Mutating a minibinder against a HIRAN domain-containing protein

The target is a HIRAN domain-containing protein from Actinomycetes.

Target sequence: MHLIDYGAGDGRVLRFCEDATGLLVGPTDRRLGPAGLLVSNLRGGSYYENNGGDFRPGADVRLVPEPNNPHDDRAVAVFDRTGRYRAGYLNKQKARAYLKRVAAGENLVAISLRGTGPAHETGVVSIFAATPDVLAHVRSPRPPGCPPPVFKG

Starting binder sequence: DEDEEDEIQDRLLDLIVYFFFTTSLRKKKKILKAMETIIRKNPKATADLLPIFQEVRNKYEKLVA

A model of the two together, with the target as the first chain:
């Protein structure tokens, strides 16, 4: 599995693509877990629209568990690389999966898939988390001869 | 619900990628129309993706000019 990285600026798109099939892989795809990938479209982002954080595709982000959150003690907040600006929360299923992997001793790092830069109103931010080895793998060039992503409608 | 909105956004993102990798102008037009339908029916869920959609539409217009 590798990232498709297409376009630039506001039109930049990052999507996971399965090597053997060329099928695009979204947050609910069963192939994410075996590939070591946790993908989340964040929740609650509208409450943090006026932020100074960098959430552009490829930006480092920080996942911060909130065990004292009065609404959900398994909530996981998402901040920019500085930890100052909050983009939202992992959706509940992915927050629980993240906490389980961390409790098992995994070192998970996170990257933005979709979002905006500083001083911009941000819509829904999308992120993925993986171990450093998995992160390096998916960001490497897609192997030659892999089928392209094609509409099979 | 939020899971339904995720599926809508993922479908639109998939169509954006398929548009760029498809070489047939006929298929590109079909993909563009599918994107327009999703956006029209789901304006809130797709609002964040409108800048990318505008670039897709502009790209198509240049290809057929």
């Amino acid at each position: 599995m590798h990232l498709i990285d297409y376009g630039a600026g506001d039109g930049r798109v990052l999507r996971f693509c399965e090597d053997a099939t060329g099928l695009l892989v979204g947050p609910t795809d069963r192939r994410l877990g075996p590939a070591g990938l946790l993908v989340s479209n964040l929740r609650g982002g509208s409450y943090y629209e006026n932020n100074g954080g960098d959430f552009r595709p490829g930006a480092d982000v920080r996942l911060v568990p909130e065990p004292n959150n009065p609404h959900d003690d398994r909530a996981v907040a998402v901040f920019d690389r500085t930890g100052r600006y909050r983009a939202g929360y992992l959706n509940k299923q992915k927050a629980r999966a993240y906490l389980k992997r961390v409790a098992a001793g995994e070192n998970l790092v996170a990257i933005s898939l979709r979002g905006t830069g500083p001083a911009h109103e941000t819509g829904v931010v999308s992120i993925f988390a993986a171990t450093p080895d998995v992160l390096a793998h998916v960001r490497s060039p897609r192997p030659p001869g892999c089928p392209p992503p094609v509409f099979k409608g | 619900d939020e899971d339904e909105e995720d599926e809508i956004q993922d479908r639109l993102l998939d169509l954006i990628v398929y548009f760029f990798f498809t070489t047939s102008l006929r298929k590109k037009k079909k993909i563009l129309k599918a994107m327009e339908t999703i956006i029209r029916k789901n304006p809130k869920a797709t609002a964040d993706l409108l800048p990318i959609f505008q670039e897709v539409r502009n790209k198509y217009e240049k290809l057929v000019a």

All structures and binding outcomes here come from computer predictions, not measurements.

Is F21Y+I52L predicted to bind better or worse than the template, the best design so far? Result: worse, so the starting binder stays. Binder Phe21 rests against target Ile4 and Pro149, and binder Ile52 against target Gly11 and Val13. The variant cannot be placed reliably, leaving the cause unclear.

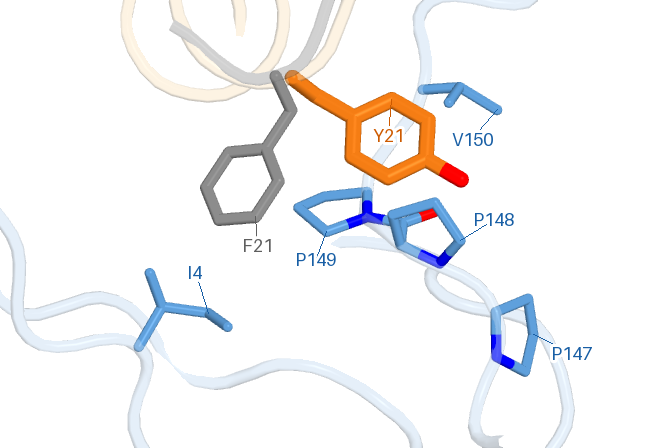
F21Y overlaid on the template pose near target Ile4 and Pro149, with the old side chain gray, the new orange and target residues blue. Only one of the repeated predictions is pictured each time, with dashes for its possible hydrogen bonds; a bond that most other predictions lack is treated as absent in the text.

Would D3I+L15A+Y18R+F20Y strengthen predicted binding? Result: no, it would weaken sharply. No dependable pose emerges. The mutations remove binder Asp3's salt bridge to target Arg43 and put a charge where Tyr18 meets nonpolar target Leu24, Pro149, Val150 and Phe151; either could hurt.

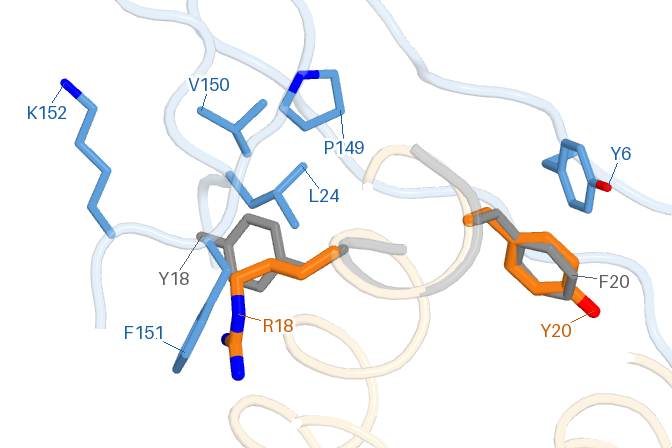
Y18R and F20Y overlaid on the template pose near target Tyr6, Leu24 and Phe151.

Is predicted binding preserved in D3E+D10S+F21M? Result: no, it is reduced. The binder docks differently, and Met21 meets target Tyr6 and Phe151. Salt bridges from binder positions 3 and 10 to target Arg43 and Arg15 disappear, suggesting that these charge pairs help hold the original pose.

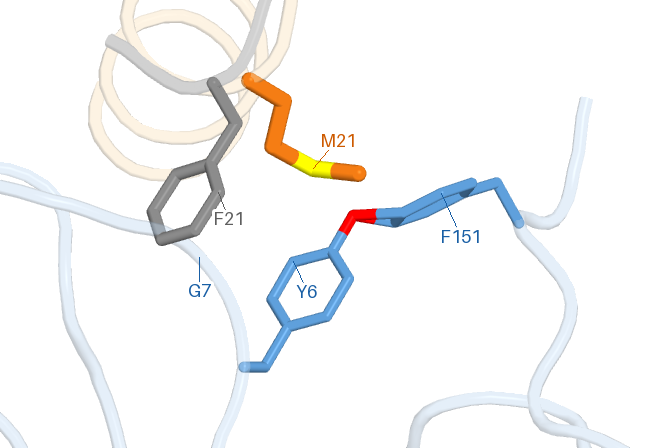
F21M near target Tyr6 and Phe151, with the old binder overlaid on the new pose.

Is D6L+Y18F+L49F+I52K tolerated without loss of predicted affinity? Result: no, affinity falls. The pose is uncertain. Binder Leu6 cannot replace Asp6's polar bonds to target Asn41 and Arg43, and Lys52 brings charge to a nonpolar contact, but neither is tested alone.

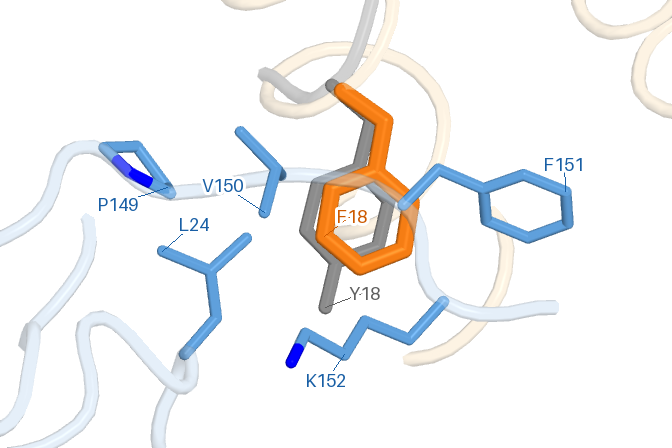
Y18F overlaid on the template pose near target Leu24, Pro149 and Phe151.

Does L15I+Y18V+D48H bind better or worse in the model? Result: far better, and it becomes the template. Binder Ile15 and the smaller Val18 both keep contact with target Phe151, while His48 meets target Thr116 and Gly123. Binder Asp6 gains a salt bridge to target Arg114, and Glu2 a hydrogen bond to target Gly44's backbone. The helices may sit more snugly, though no single mutation can take the credit.

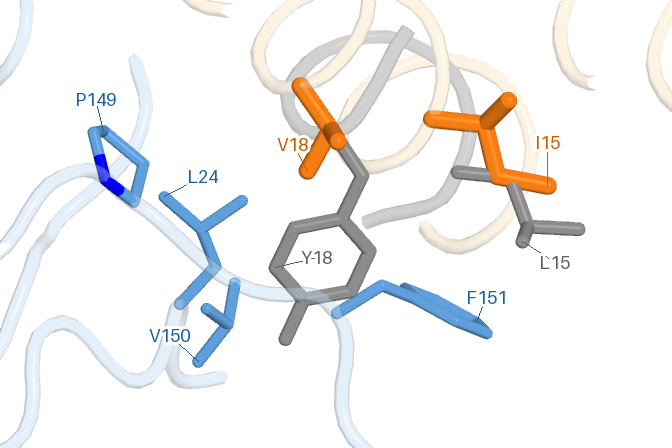
Y18V and L15I beside target Val150 and Phe151.

If the binder carried E2V+V17L, would predicted binding get stronger? Result: no, it would weaken. Binder Val2 cannot make Glu2's salt bridge to target Arg43 or its hydrogen bond to Gly44. The longer Leu17 reaches target Tyr6 and Val13 but leaves Pro149, which apparently does not compensate.

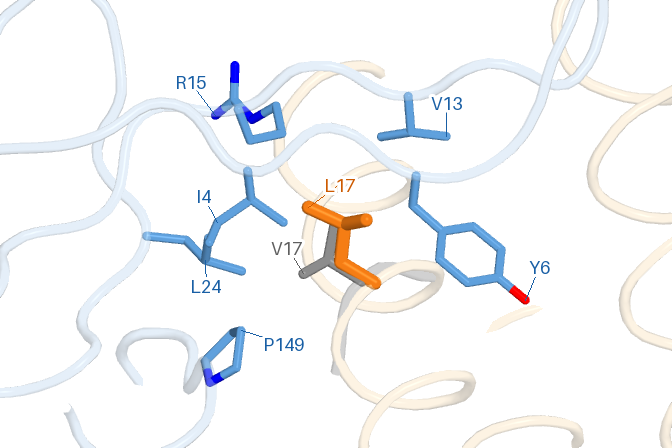
V17L among target Ile4, Tyr6, Val13, Arg15 and Leu24.

Does F20K+F21H preserve modelled binding? Result: no, it drops. In a different pose, binder Lys20 has no lasting contact and His21 only grazes target Gly7 and Ala8. Replacing both phenylalanines gives up their packing against target Tyr6, Ile4 and Pro149, a possible cause.

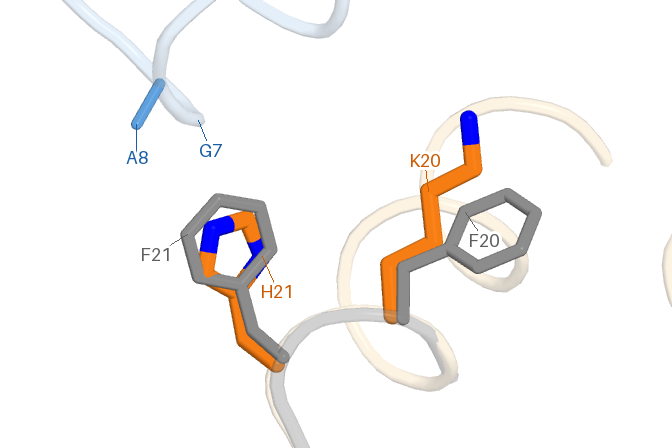
F21H and F20K near target Gly7 and Ala8, with the old binder overlaid on the new pose.

Is Q9Y+R11P+F20Q+F21A tolerated without losing computed affinity? Result: no, the loss is large. The model finds no convincing placement. Binder Gln9, which hydrogen-bonds to target Arg114, is replaced, and Pro11 may disrupt the first helix because proline lacks a backbone NH.

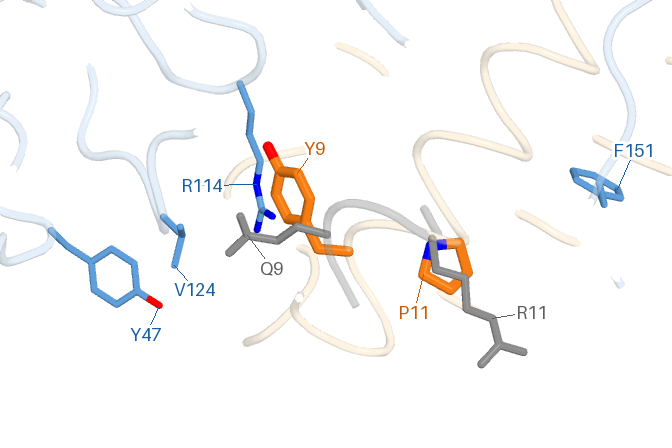
Q9Y and R11P with target Tyr47, Arg114, Val124 and Phe151.

Is D14E+V17W expected to bind better or worse than the template? Result: far worse. The binder repositions, losing the salt bridge from position 14 to target Arg15. Tryptophan is probably too bulky for Val17's niche among target Ile4, Arg15, Leu24 and Pro149, and lands by target Val13 and Arg114 instead.

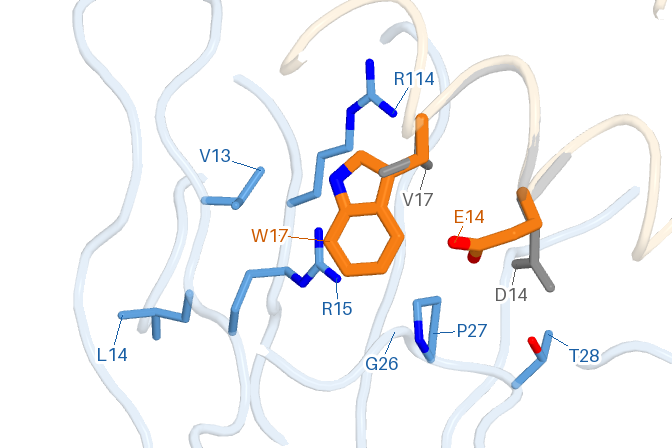
V17W and D14E near target Val13, Pro27 and Arg114, with the old binder overlaid on the new pose.

Would D10Q+D14K+I16R make predicted binding stronger? Result: no, much weaker. Binder Asp10 and Asp14 both pair with target Arg15, and Asp10 also with Arg114. No trustworthy pose results, but removing these acids and adding positive charge plausibly turns attraction into repulsion.

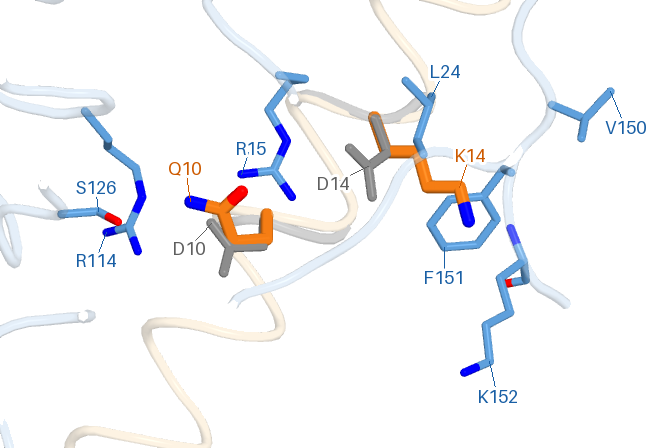
D10Q and D14K overlaid on the template pose near target Arg15 and Arg114.

Is predicted binding preserved in Q9A+F20K+A34M+N58A? Result: preserved and improved, making this the template. Binder Ala9 loses a hydrogen bond but still touches target Arg114, as His48 and Leu49 now do. Binder Lys20 keeps contact with target Tyr6, Met34 reaches target Phe151 from the second helix, and Ala58 stays off the interface. The added packing may explain the gain.

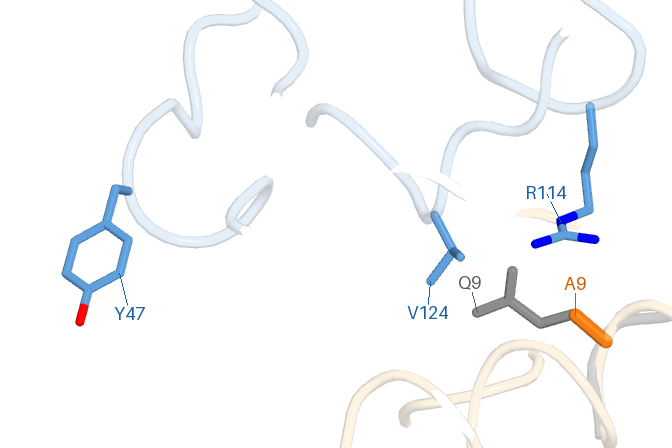
Q9A near target Tyr47, Arg114 and Val124.

Is I16V+I31L tolerated without loss of modelled affinity? Result: yes, affinity is about unchanged, and the template stays. Binder position 16 only brushes the target with either side chain. Binder Leu31 adds contact with target Phe151, without evident benefit.

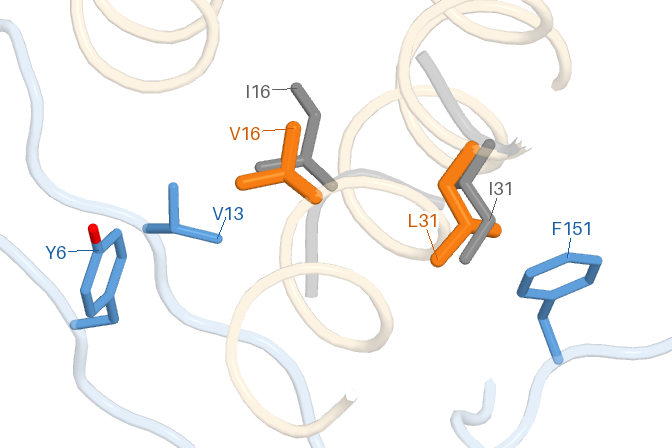
I16V and I31L with target Tyr6, Val13 and Phe151.

Does R11K+L13Y+I15F bind better or worse in the prediction? Result: far worse. The pose shifts: binder Lys11 lacks Arg11's hydrogen bond to target Lys152's backbone, Tyr13 leaves target Arg15, and Phe15 loses target Phe151. The bulky rings may push the helix out of place.

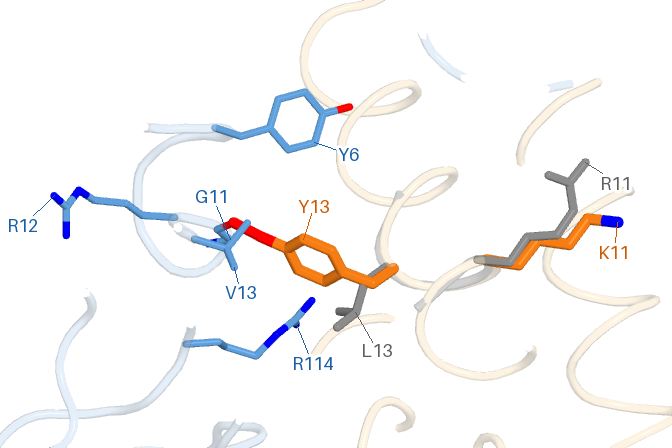
L13Y and R11K near target Val13 and Arg114, with the old binder overlaid on the new pose.

With D6W+I15M+H48F, would computed binding get stronger? Result: no, it would weaken. Binder Met15 and Phe48 keep their predecessors' partners. Trp6 spreads over target Asn41, Leu42, Arg114 and Val124, but Asp6's salt bridges vanish, as does Glu2's bond to target Gly44. A large ring may suit this spot poorly.

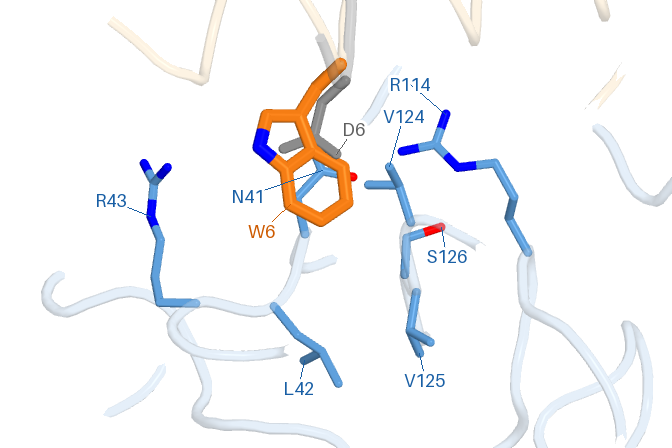
D6W among target Asn41, Leu42, Arg43, Arg114 and Val124.

Is predicted binding preserved in E5D+D14N+F21E? Result: yes, essentially, and the template stays. Binder Asn14 replaces the salt bridge to target Arg15 with a hydrogen bond and still touches target Leu24, so charge seems dispensable here. Binder Glu21 retains target Pro149, while Asp5 makes no lasting contact.

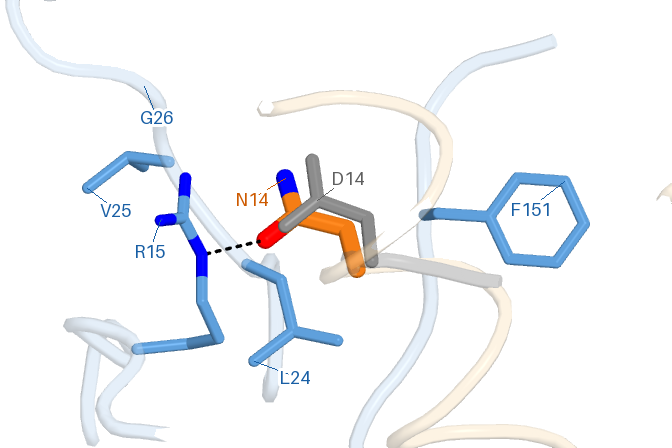
D14N beside target Arg15 and Leu24.

Is I15N+F21Y tolerated without loss of predicted affinity? Result: yes, with little change, so the template remains. Binder Asn15 still meets target Phe151, and Tyr21 still meets target Ile4 and Pro149. This casts suspicion on I52L in the first variant, although that template differed.

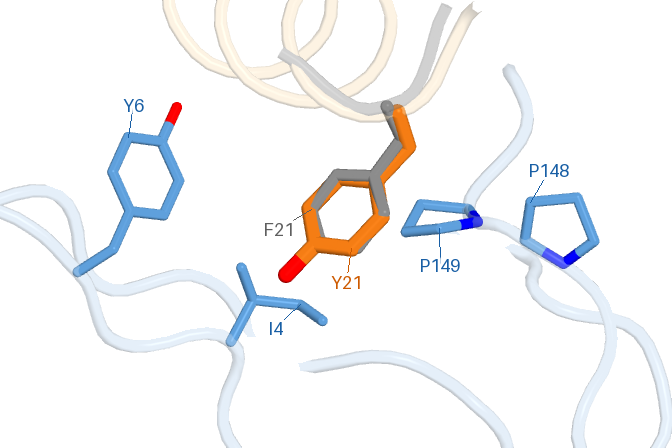
F21Y beside target Ile4, Tyr6 and Pro149.

Is L13M+D14N+I16V+V18D modelled to bind better or worse? Result: far worse. Its placement is unreliable. D14N and I16V were tolerated earlier, pointing toward L13M or V18D. Binder Asp18 would put a charge against nonpolar target Val150 and Phe151, a likely penalty.

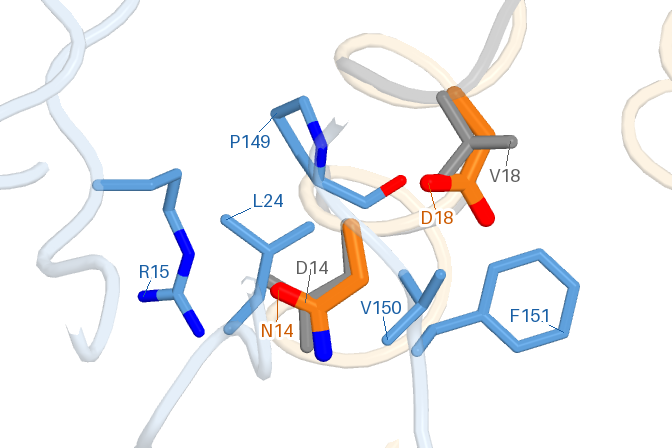
D14N and V18D overlaid on the template pose near target Arg15, Val150 and Phe151.

Would D6G+F21E strengthen predicted binding? Result: yes, and it becomes the template. Binder Gly6 gives up the salt bridges to target Arg43 and Arg114, but its backbone hydrogen-bonds to Arg114. Binder Glu21 hydrogen-bonds to target Tyr6, which Val17 now touches too. Losing a side chain may let the helix settle closer, though neither mutation is isolated.

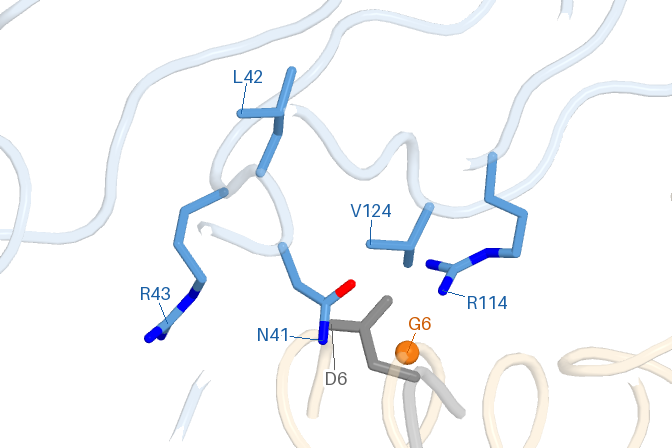
D6G near target Asn41, Arg43 and Arg114.

Is computed binding preserved in E5D+E7R+A9L? Result: no, it is reduced. Binder Asp5 and Leu9 both meet target Val124, and Arg7 has no steady partner. Binder Leu49 loses target Arg114 and His48 loses target Gly123, so the larger Leu9 may crowd out the third helix.

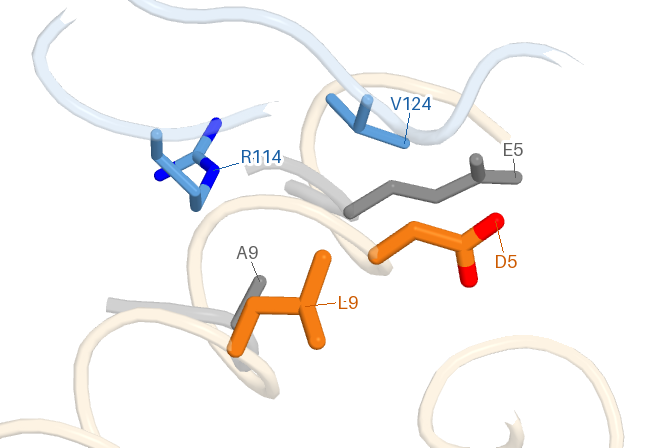
A9L and E5D beside target Arg114 and Val124.

The best design overall is the template carrying D6G+Q9A+L15I+Y18V+F20K+F21E+A34M+D48H+N58A, predicted to bind far better than the start, with a confidently modelled interface.

Final binder sequence: DEDEEGEIADRLLDIIVVFKETTSLRKKKKILKMMETIIRKNPKATAHLLPIFQEVRAKYEKLVA

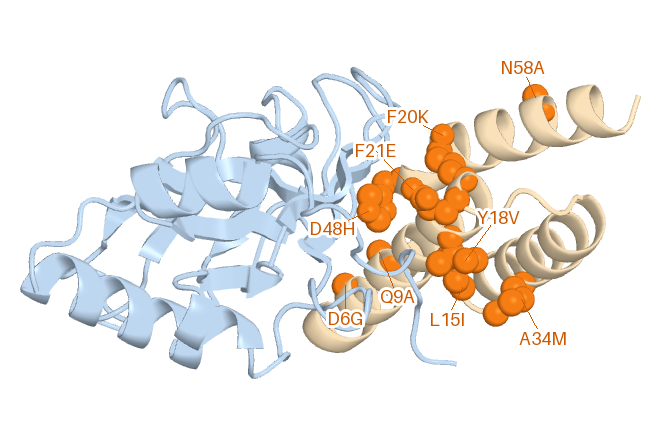
The final complex, with the target pale blue, the binder pale orange and the mutated side chains as orange spheres.

The predictions favor a binder whose first helix presents acids to the target's arginines: Glu2 and Asp3 near Arg43, Asp10 between Arg15 and Arg114, and aspartate or asparagine at 14 beside Arg15. Near target Arg114, they favor small residues at binder positions 6 and 9, with leucine at 13.

They also favor compact valines at binder positions 17 and 18 against target Ile4, Leu24 and Pro149 to Phe151, supported by Ile15 and Met34. Binder positions 20 and 21 need not be aromatic, as lysine and glutamate can both meet target Tyr6. On the third helix, binder His48 lies against target Thr116 and Glu121 to Gly123, Leu49 against target Arg114, and Ile52 against target Gly11 and Val13.

The predictions disfavor bulky rings at binder positions 6, 9, 13, 15 and 17, charge at 18, proline within the first helix, and positive charge facing target Arg15. Every variant combines mutations, so these preferences remain inferences.